# Side-chain swaps in a nanobody against a bacterial DUF2442 domain-containing protein

The site on this bacterial DUF2442 domain-containing protein mixes charged side chains, aromatic rings and loops with exposed backbone. A binder must cover the nonpolar surface while finding partners for the polar groups it takes out of water. All structures and outcomes here are computed predictions, untested by experiment.

Target sequence: MLSINSAKYADKYNLQLTFNNGREGMVNLEDIVLKDKRKIFLKLKDISNFKNFKVDHSTVVWFNELDLAPEYLFYLAFKEDKNLQGQFKKWGYIA

Starting nanobody (VHH) sequence: QVQLQESGGGLVQPGGSLRLSCAASGTISRFLVMGWYRQAPGKERELVASIFSDGPISYAESVEGRFTISRDNVKNTLYLQMNSLKPEDTAMYYCRDLTTDSWGQGTQVTVSS

Predicted starting complex, target first:
């Protein structure tokens, strides 16, 4: 079961993540902040809110309410990796 | 976070059709990506179909050509139209928000041989 071991704020809407499979990667969350129009994601446009996250129950969480899917974070970190495209299709993140 | 509620499951004969619905709090078009998963007894959950807010759709090979994912932004509902059903489609079907770890409770689909 994929999970997040640690997360650090990098810059802008970027987090540096360590996954439980030993991989590390940078995730850019700008697209979810801009494209998902739910009010809770709109709050993350404010960088002070974006920085105010924690790792809880194996993923990144804001406001004790918004928790991102570890598979989505992994997809964002490694979406250009040729060896993972089949997995991302199985997860539903690519056609 | 968000409440997802599936409906429309039931018992159907091979070759039949069902239409599943998933009601979500807020507007479905505001979700970046939503999908349907299924889990047969003793199996892992698997993606059936996913749909992005800007249009891209993915289907599992086992259902492509038979199932159609869609959404109705006015009714705030995600749909799965399931045609030409087979016994191997028997499973609990779940609606999922693929960007957060939000799942519905599931609706049972049973295709009797």
């Amino acid at each position: 079961m994929l999970s997040i071991n640690s997360a650090k704020y990098a810059d802008k809407y970027n987090l540096q993540l360590t996954f439980n499979n030993g991989r590390e990667g940078m995730v850019n969350l700008e697209d979810i902040v801009l494209k998902d129009k739910r009010k809770i994601f709109l709050k993350l446009k404010d960088i002070s809110n974006f920085k105010n996250f924690k790792v809880d129950h194996s993923t990144v969480v804001w406001f004790n309410e918004l928790d991102l899917a570890p598979e989505y974070l992994f997809y964002l970190a490694f979406k250009e990796d040729k060896n993972l495209q089949g997995q991302f299709k199985k997860w539903g993140y690519i056609a | 976070q968000v409440q997802l509620q599936e409906s429309g499951g039931g018992l159907v004969q091979p070759g039949g059709s069902l239409r599943l619905s998933c009601a979500a709090s807020g507007t479905i078009s505001r979700f970046l990506v939503m999908g349907w998963y299924r889990q047969a007894p003793g199996k892992e959950r698997e993606l059936v179909a996913s749909i992005f807010s800007d249009g891209p759709i993915s289907y599992a090979e086992s259902v492509e050509g038979r199932f159609t994912i869609s959404r109705d932004n006015v009714k705030n509902t995600l749909y799965l139209q399931m045609n030409s059903l087979k016994p191997e489609d028997t499973a609990m079907y779940y609606c999922r928000d693929l960007t957060t770890d939000s799942w519905g409770q599931g609706t049972q689909v049973t295709v009797s041989s």

Numbering is sequential along each chain and follows no antibody scheme. Initially, the binder's CDR1 lies along target K35 to R38, CDR2 and the framework meet target K90 to I94, and CDR3 reaches both regions and target D67 to Y72. Each mutant is made from the running best and compared with it.

## 1. R30N + F31L + D97Y

R30N + F31L + D97Y is predicted to impair binding. In CDR1, binder R30 loses its backbone hydrogen bond to target K37, and F31 its contact with target R38. In CDR3, tyrosine only grazes R38, where D97 forms a salt bridge. Binder V2 picks up contact with R38, apparently too little to compensate.

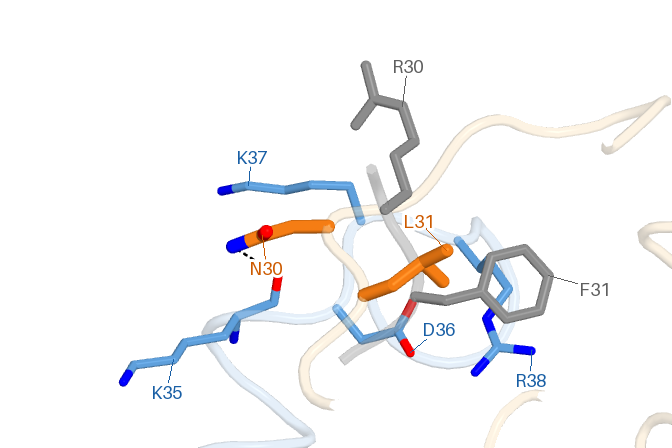
R30N and F31L near target K35 to R38, with old side chains gray, new ones orange and target residues blue. Dashes in these pictures mark polar contacts in a single prediction; the description keeps to bonds found in a majority of the models.

## 2. F31K + D97Q

With F31K + D97Q, predicted affinity is far lower. No reliable bound structure emerges. The swaps remove a ring and a negative charge beside target R38 and add a positive charge, so repulsion is a plausible contributor.

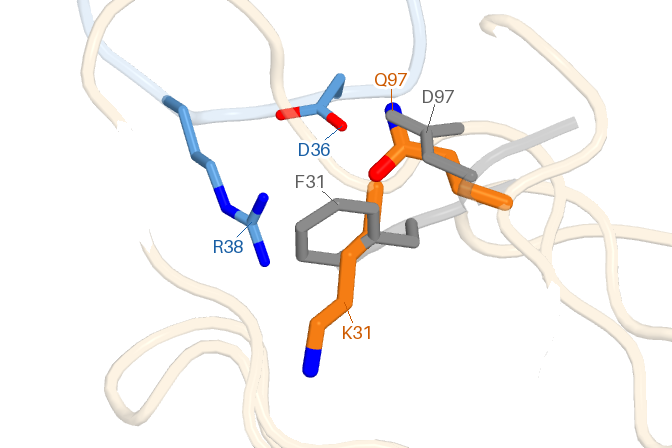
F31K and D97Q with target D36 and R38.

## 3. R96Y

R96Y, in CDR3, sharply reduces predicted binding. Tyrosine cannot reproduce the arginine's salt bridge to target E71, and its rigid ring may fit poorly. The mutant's placement is too uncertain to tell these effects apart.

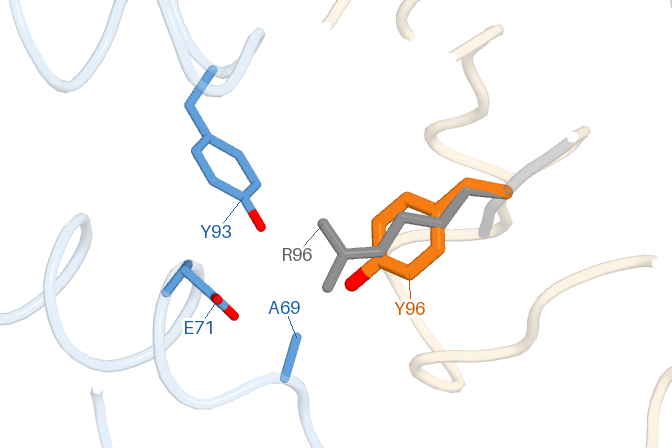
R96Y, overlaid on the earlier design's pose, with target A69, E71 and Y93.

## 4. R96K

R96K leaves predicted binding essentially unchanged, and arginine is retained. Lysine makes no persistent target contact, so the bridge to target E71 appears dispensable. The tyrosine result therefore more likely reflects shape or lost charge than the loss of that particular pairing.

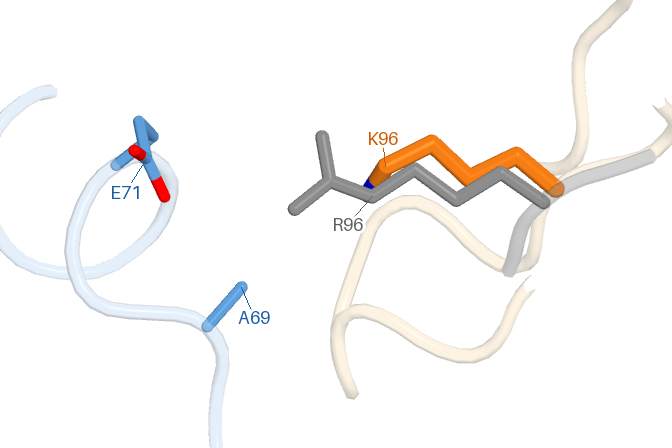
R96K with target A69 and E71.

## 5. L32N + I57V + T100S

L32N + I57V + T100S is far inferior by the score. The binder adopts a different pose, with none of the new residues in steady contact. Previously, L32 in CDR1 rests against target K35 and Y72 and hydrogen-bonds through its backbone to target D36, while T100 in CDR3 meets target F41. I57 in CDR2 only skims target A95. Each swap removes nonpolar surface, which may loosen the fit.

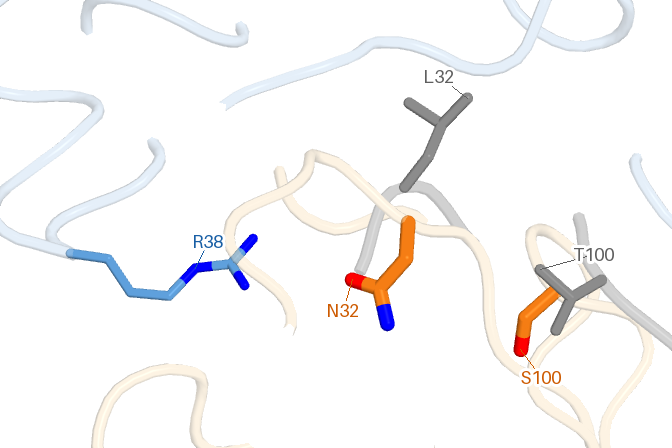
L32N and T100S near target R38, with the old binder overlaid on the new pose.

## 6. D97W + T99Q

Predicted affinity falls steeply with D97W + T99Q. The complex cannot be modelled with confidence. Binder D97 pairs with target R38, while T99 nestles against target I32 and Y72 and hydrogen-bonds to R38 and the backbone of A69. Larger side chains may crowd this part of CDR3, besides removing its charge pair.

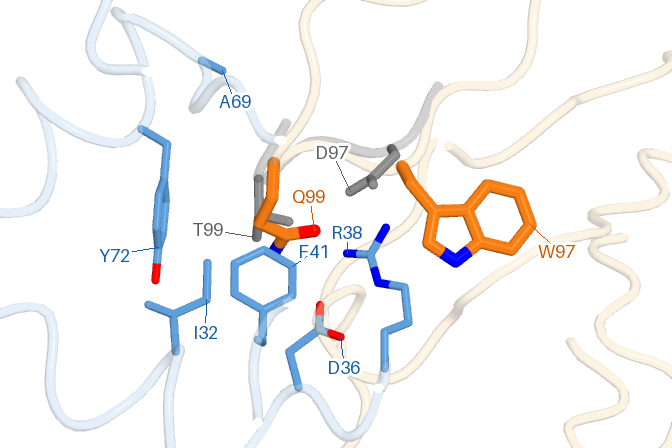
T99Q and D97W, overlaid on the earlier design's pose, with target I32, R38, F41 and Y72.

## 7. F31Y + D97K + T100V

F31Y + D97K + T100V is predicted to impair binding severely. No dependable pose is found. Charge reversal opposite target R38 is the obvious suspect, but the hydroxyl added to binder F31 and the one removed from T100, beside target F41, cannot be cleared.

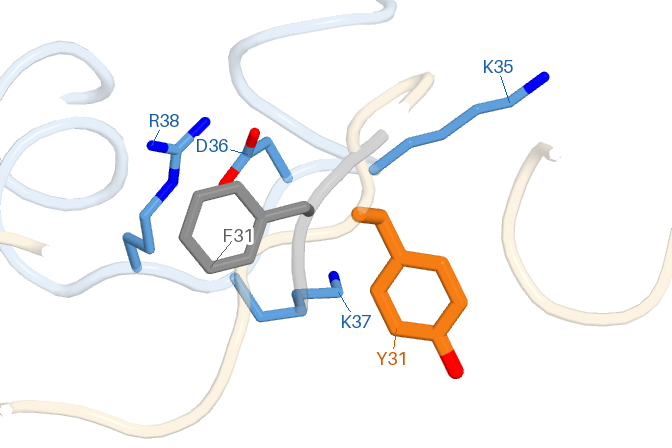
F31Y, overlaid on the earlier design's pose, with target K35 to R38.

## 8. R30Y + F31W + S50T

For R30Y + F31W + S50T, predicted binding is reduced. Binder position 30 leaves target K37 for I40, E65 and L66, and W31 scarcely reaches target R38. In CDR2, T50 keeps the serine's hydrogen bond to the target G92 backbone. Hydrogen bonds from binder L32 to target D36 and binder S58 to target I94 disappear, suggesting that the new contacts cost the original alignment.

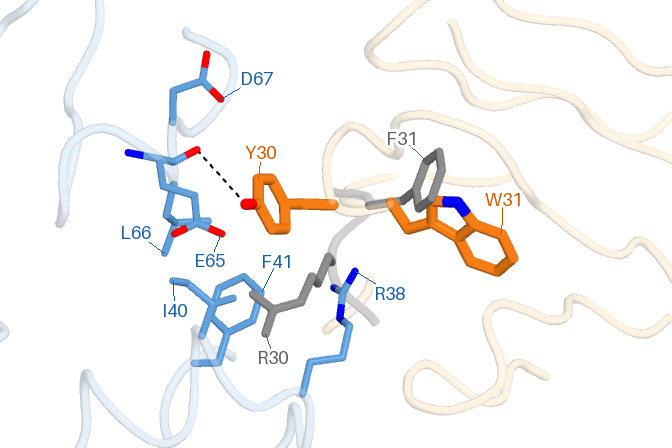
R30Y and F31W near target R38, I40, E65 and L66, with the old binder overlaid on the new pose.

## 9. I57Y

I57Y gives a much lower predicted affinity. Both side chains merely brush target A95, so direct contacts do not explain the drop. Binder S58 loses its hydrogen bond to target I94, and framework L47 its contact with target W91, hinting that the ring disturbs its neighbors.

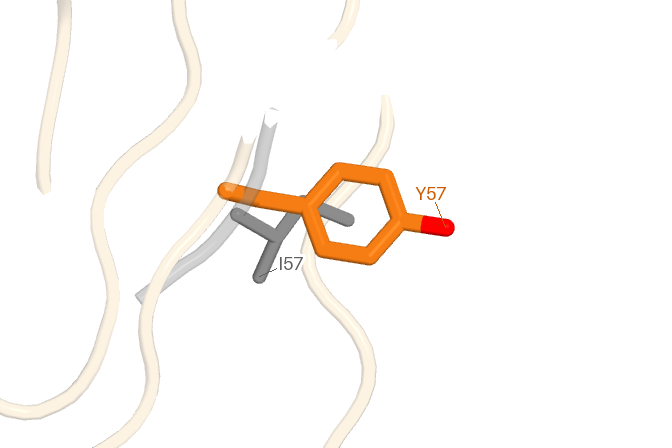
I57Y, with no target residue close enough to be drawn.

## 10. L98G

L98G, in CDR3, is predicted to impair binding greatly. Glycine keeps the backbone hydrogen bond to target Y93 but gives up the leucine's packing against target G92 and Y93. Binder S58 also loses its bond to target I94. The nonpolar side chain probably both fills space and restrains the loop.

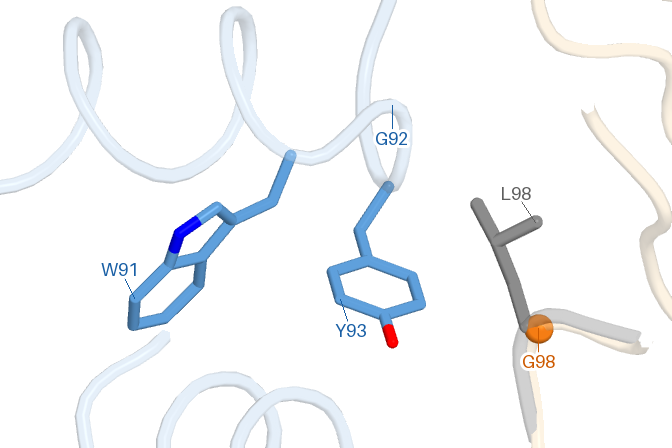
L98G with target W91, G92 and Y93.

## 11. F31L

With F31L alone, predicted binding is much reduced. Leucine hardly meets target R38, and hydrogen bonds from binder R30 to target K37 and binder S58 to target I94 vanish. A flat ring may suit the arginine better, although the tryptophan in mutant 8 also makes little contact. Mutant 1 contains F31L yet suffers less, so the effect seems to depend on context.

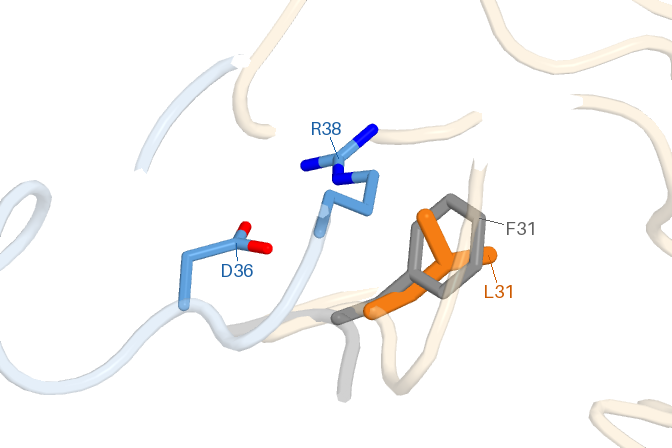
F31L with target D36 and R38.

## 12. S50Y + T100I

S50Y + T100I is markedly inferior by the score. Its binding mode is unresolved. Binder S50 lies close against target G92, where a ring may find no room, and isoleucine adds bulk at the T100 contact with target F41. Either could be responsible.

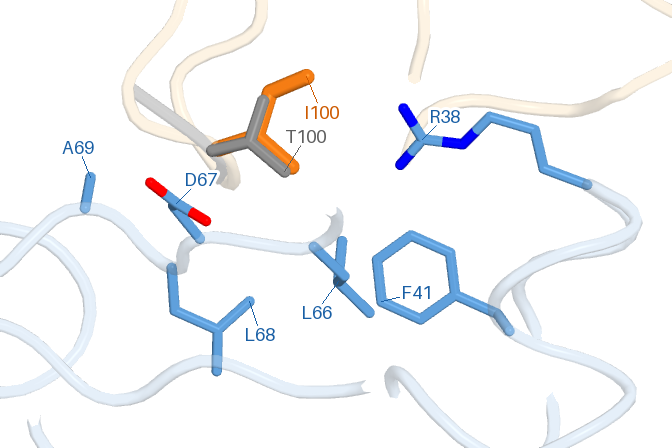
T100I with target R38, F41 and L66 to A69.

## 13. R30D + I57T + T99V

R30D + I57T + T99V is predicted to improve binding and becomes the running best. Binder D30 preserves the backbone bond to target K37 and brings negative charge near K37 and R38. V99 gives up the threonine's hydrogen bond to R38 but adds target F41 to its contacts with I32 and Y72. Binder T57 remains peripheral. Better charge matching and nonpolar packing are both plausible, and neither is isolated.

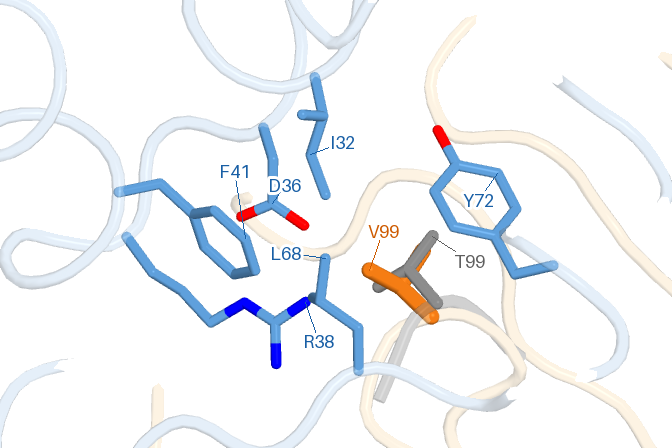
T99V with target I32, R38, F41 and Y72.

## 14. F52Y

Predicted affinity is higher with F52Y, which is carried forward. This CDR2 ring still lies against target Y93, and its new hydroxyl allows a hydrogen bond to that residue's backbone. The gain probably comes from satisfying a polar group without sacrificing packing.

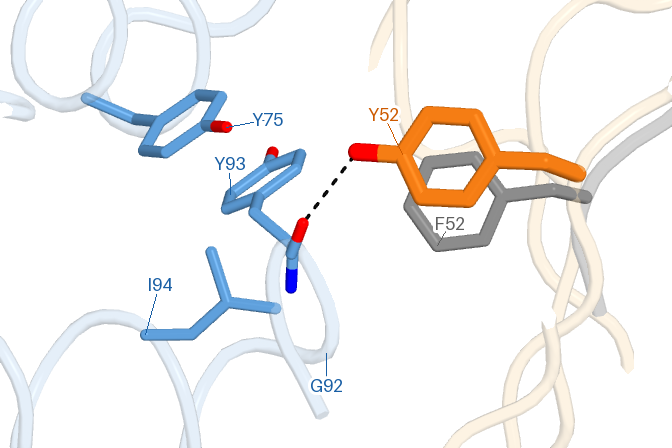
F52Y with target Y75, G92, Y93 and I94.

## 15. L32Y + V33I

With L32Y + V33I, predicted binding is improved, and both CDR1 swaps join the running best. Binder Y32 keeps the leucine's current contacts with target I32, K35 and D36 and extends to target D31. Binder I33 reaches target Y72 and Y93, whereas valine only grazes G92. A salt bridge also appears between binder D54 and target K35. The larger residues seem to fill available space, though their shares are unknown.

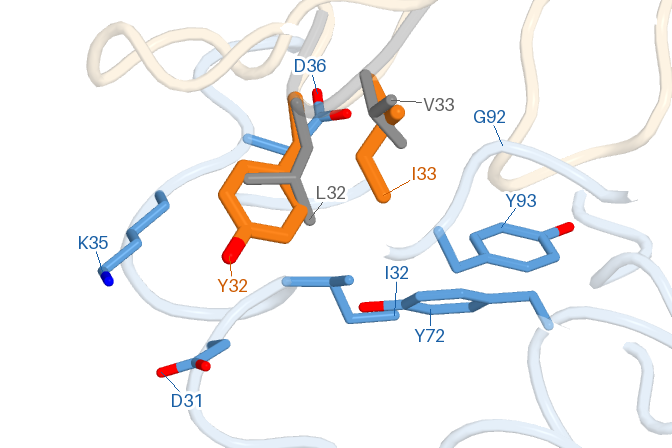
L32Y and V33I with target D31, I32, K35, Y72 and Y93.

## 16. V99N

V99N lowers predicted affinity, so valine stays. Asparagine keeps the backbone bond to target A69 and contact with target I32 and Y72, but loses F41. Binder I33 also parts from Y72. A polar amide probably suits this hydrophobic recess less well.

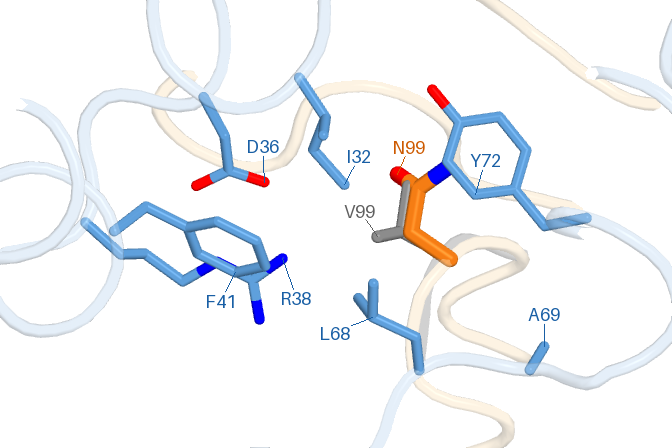
V99N with target I32, F41, A69 and Y72.

## The final design and what the target favors

The overall best is mutant 15, carrying R30D + L32Y + V33I + F52Y + I57T + T99V. Its predicted binding is far better than that of the starting design, and its interface is modelled with confidence.

Final sequence: QVQLQESGGGLVQPGGSLRLSCAASGTISDFYIMGWYRQAPGKERELVASIYSDGPTSYAESVEGRFTISRDNVKNTLYLQMNSLKPEDTAMYYCRDLVTDSWGQGTQVTVSS

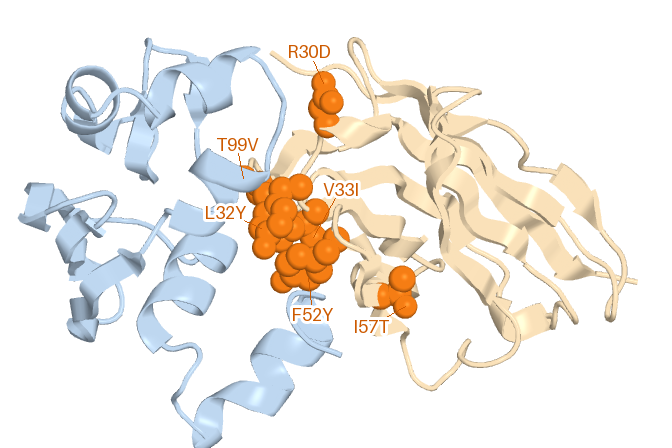
The final complex, with the target pale blue, the binder pale orange and side chains that differ from the start as orange spheres.

Around target K35, K37 and R38, the predictions favor acidic binder residues at 30, 54 and 97, with phenylalanine at 31. The case for D97 is indirect, since it is only ever replaced alongside other swaps.

Against target I32, F41, Y72 and Y93, they favor closely fitted, largely nonpolar side chains: binder Y32, I33, L98 and V99, with T100 beside F41. The target backbone from W91 to I94 takes hydrogen bonds from binder Y37, S50, Y52 and S58. Binder position 96 accepts arginine or lysine.

The predictions argue against tyrosine at binder 57 or 96, leucine at 31, glycine at 98 and asparagine at 99. Combined swaps also suggest avoiding added positive charge near target R38 and bulk at binder 50.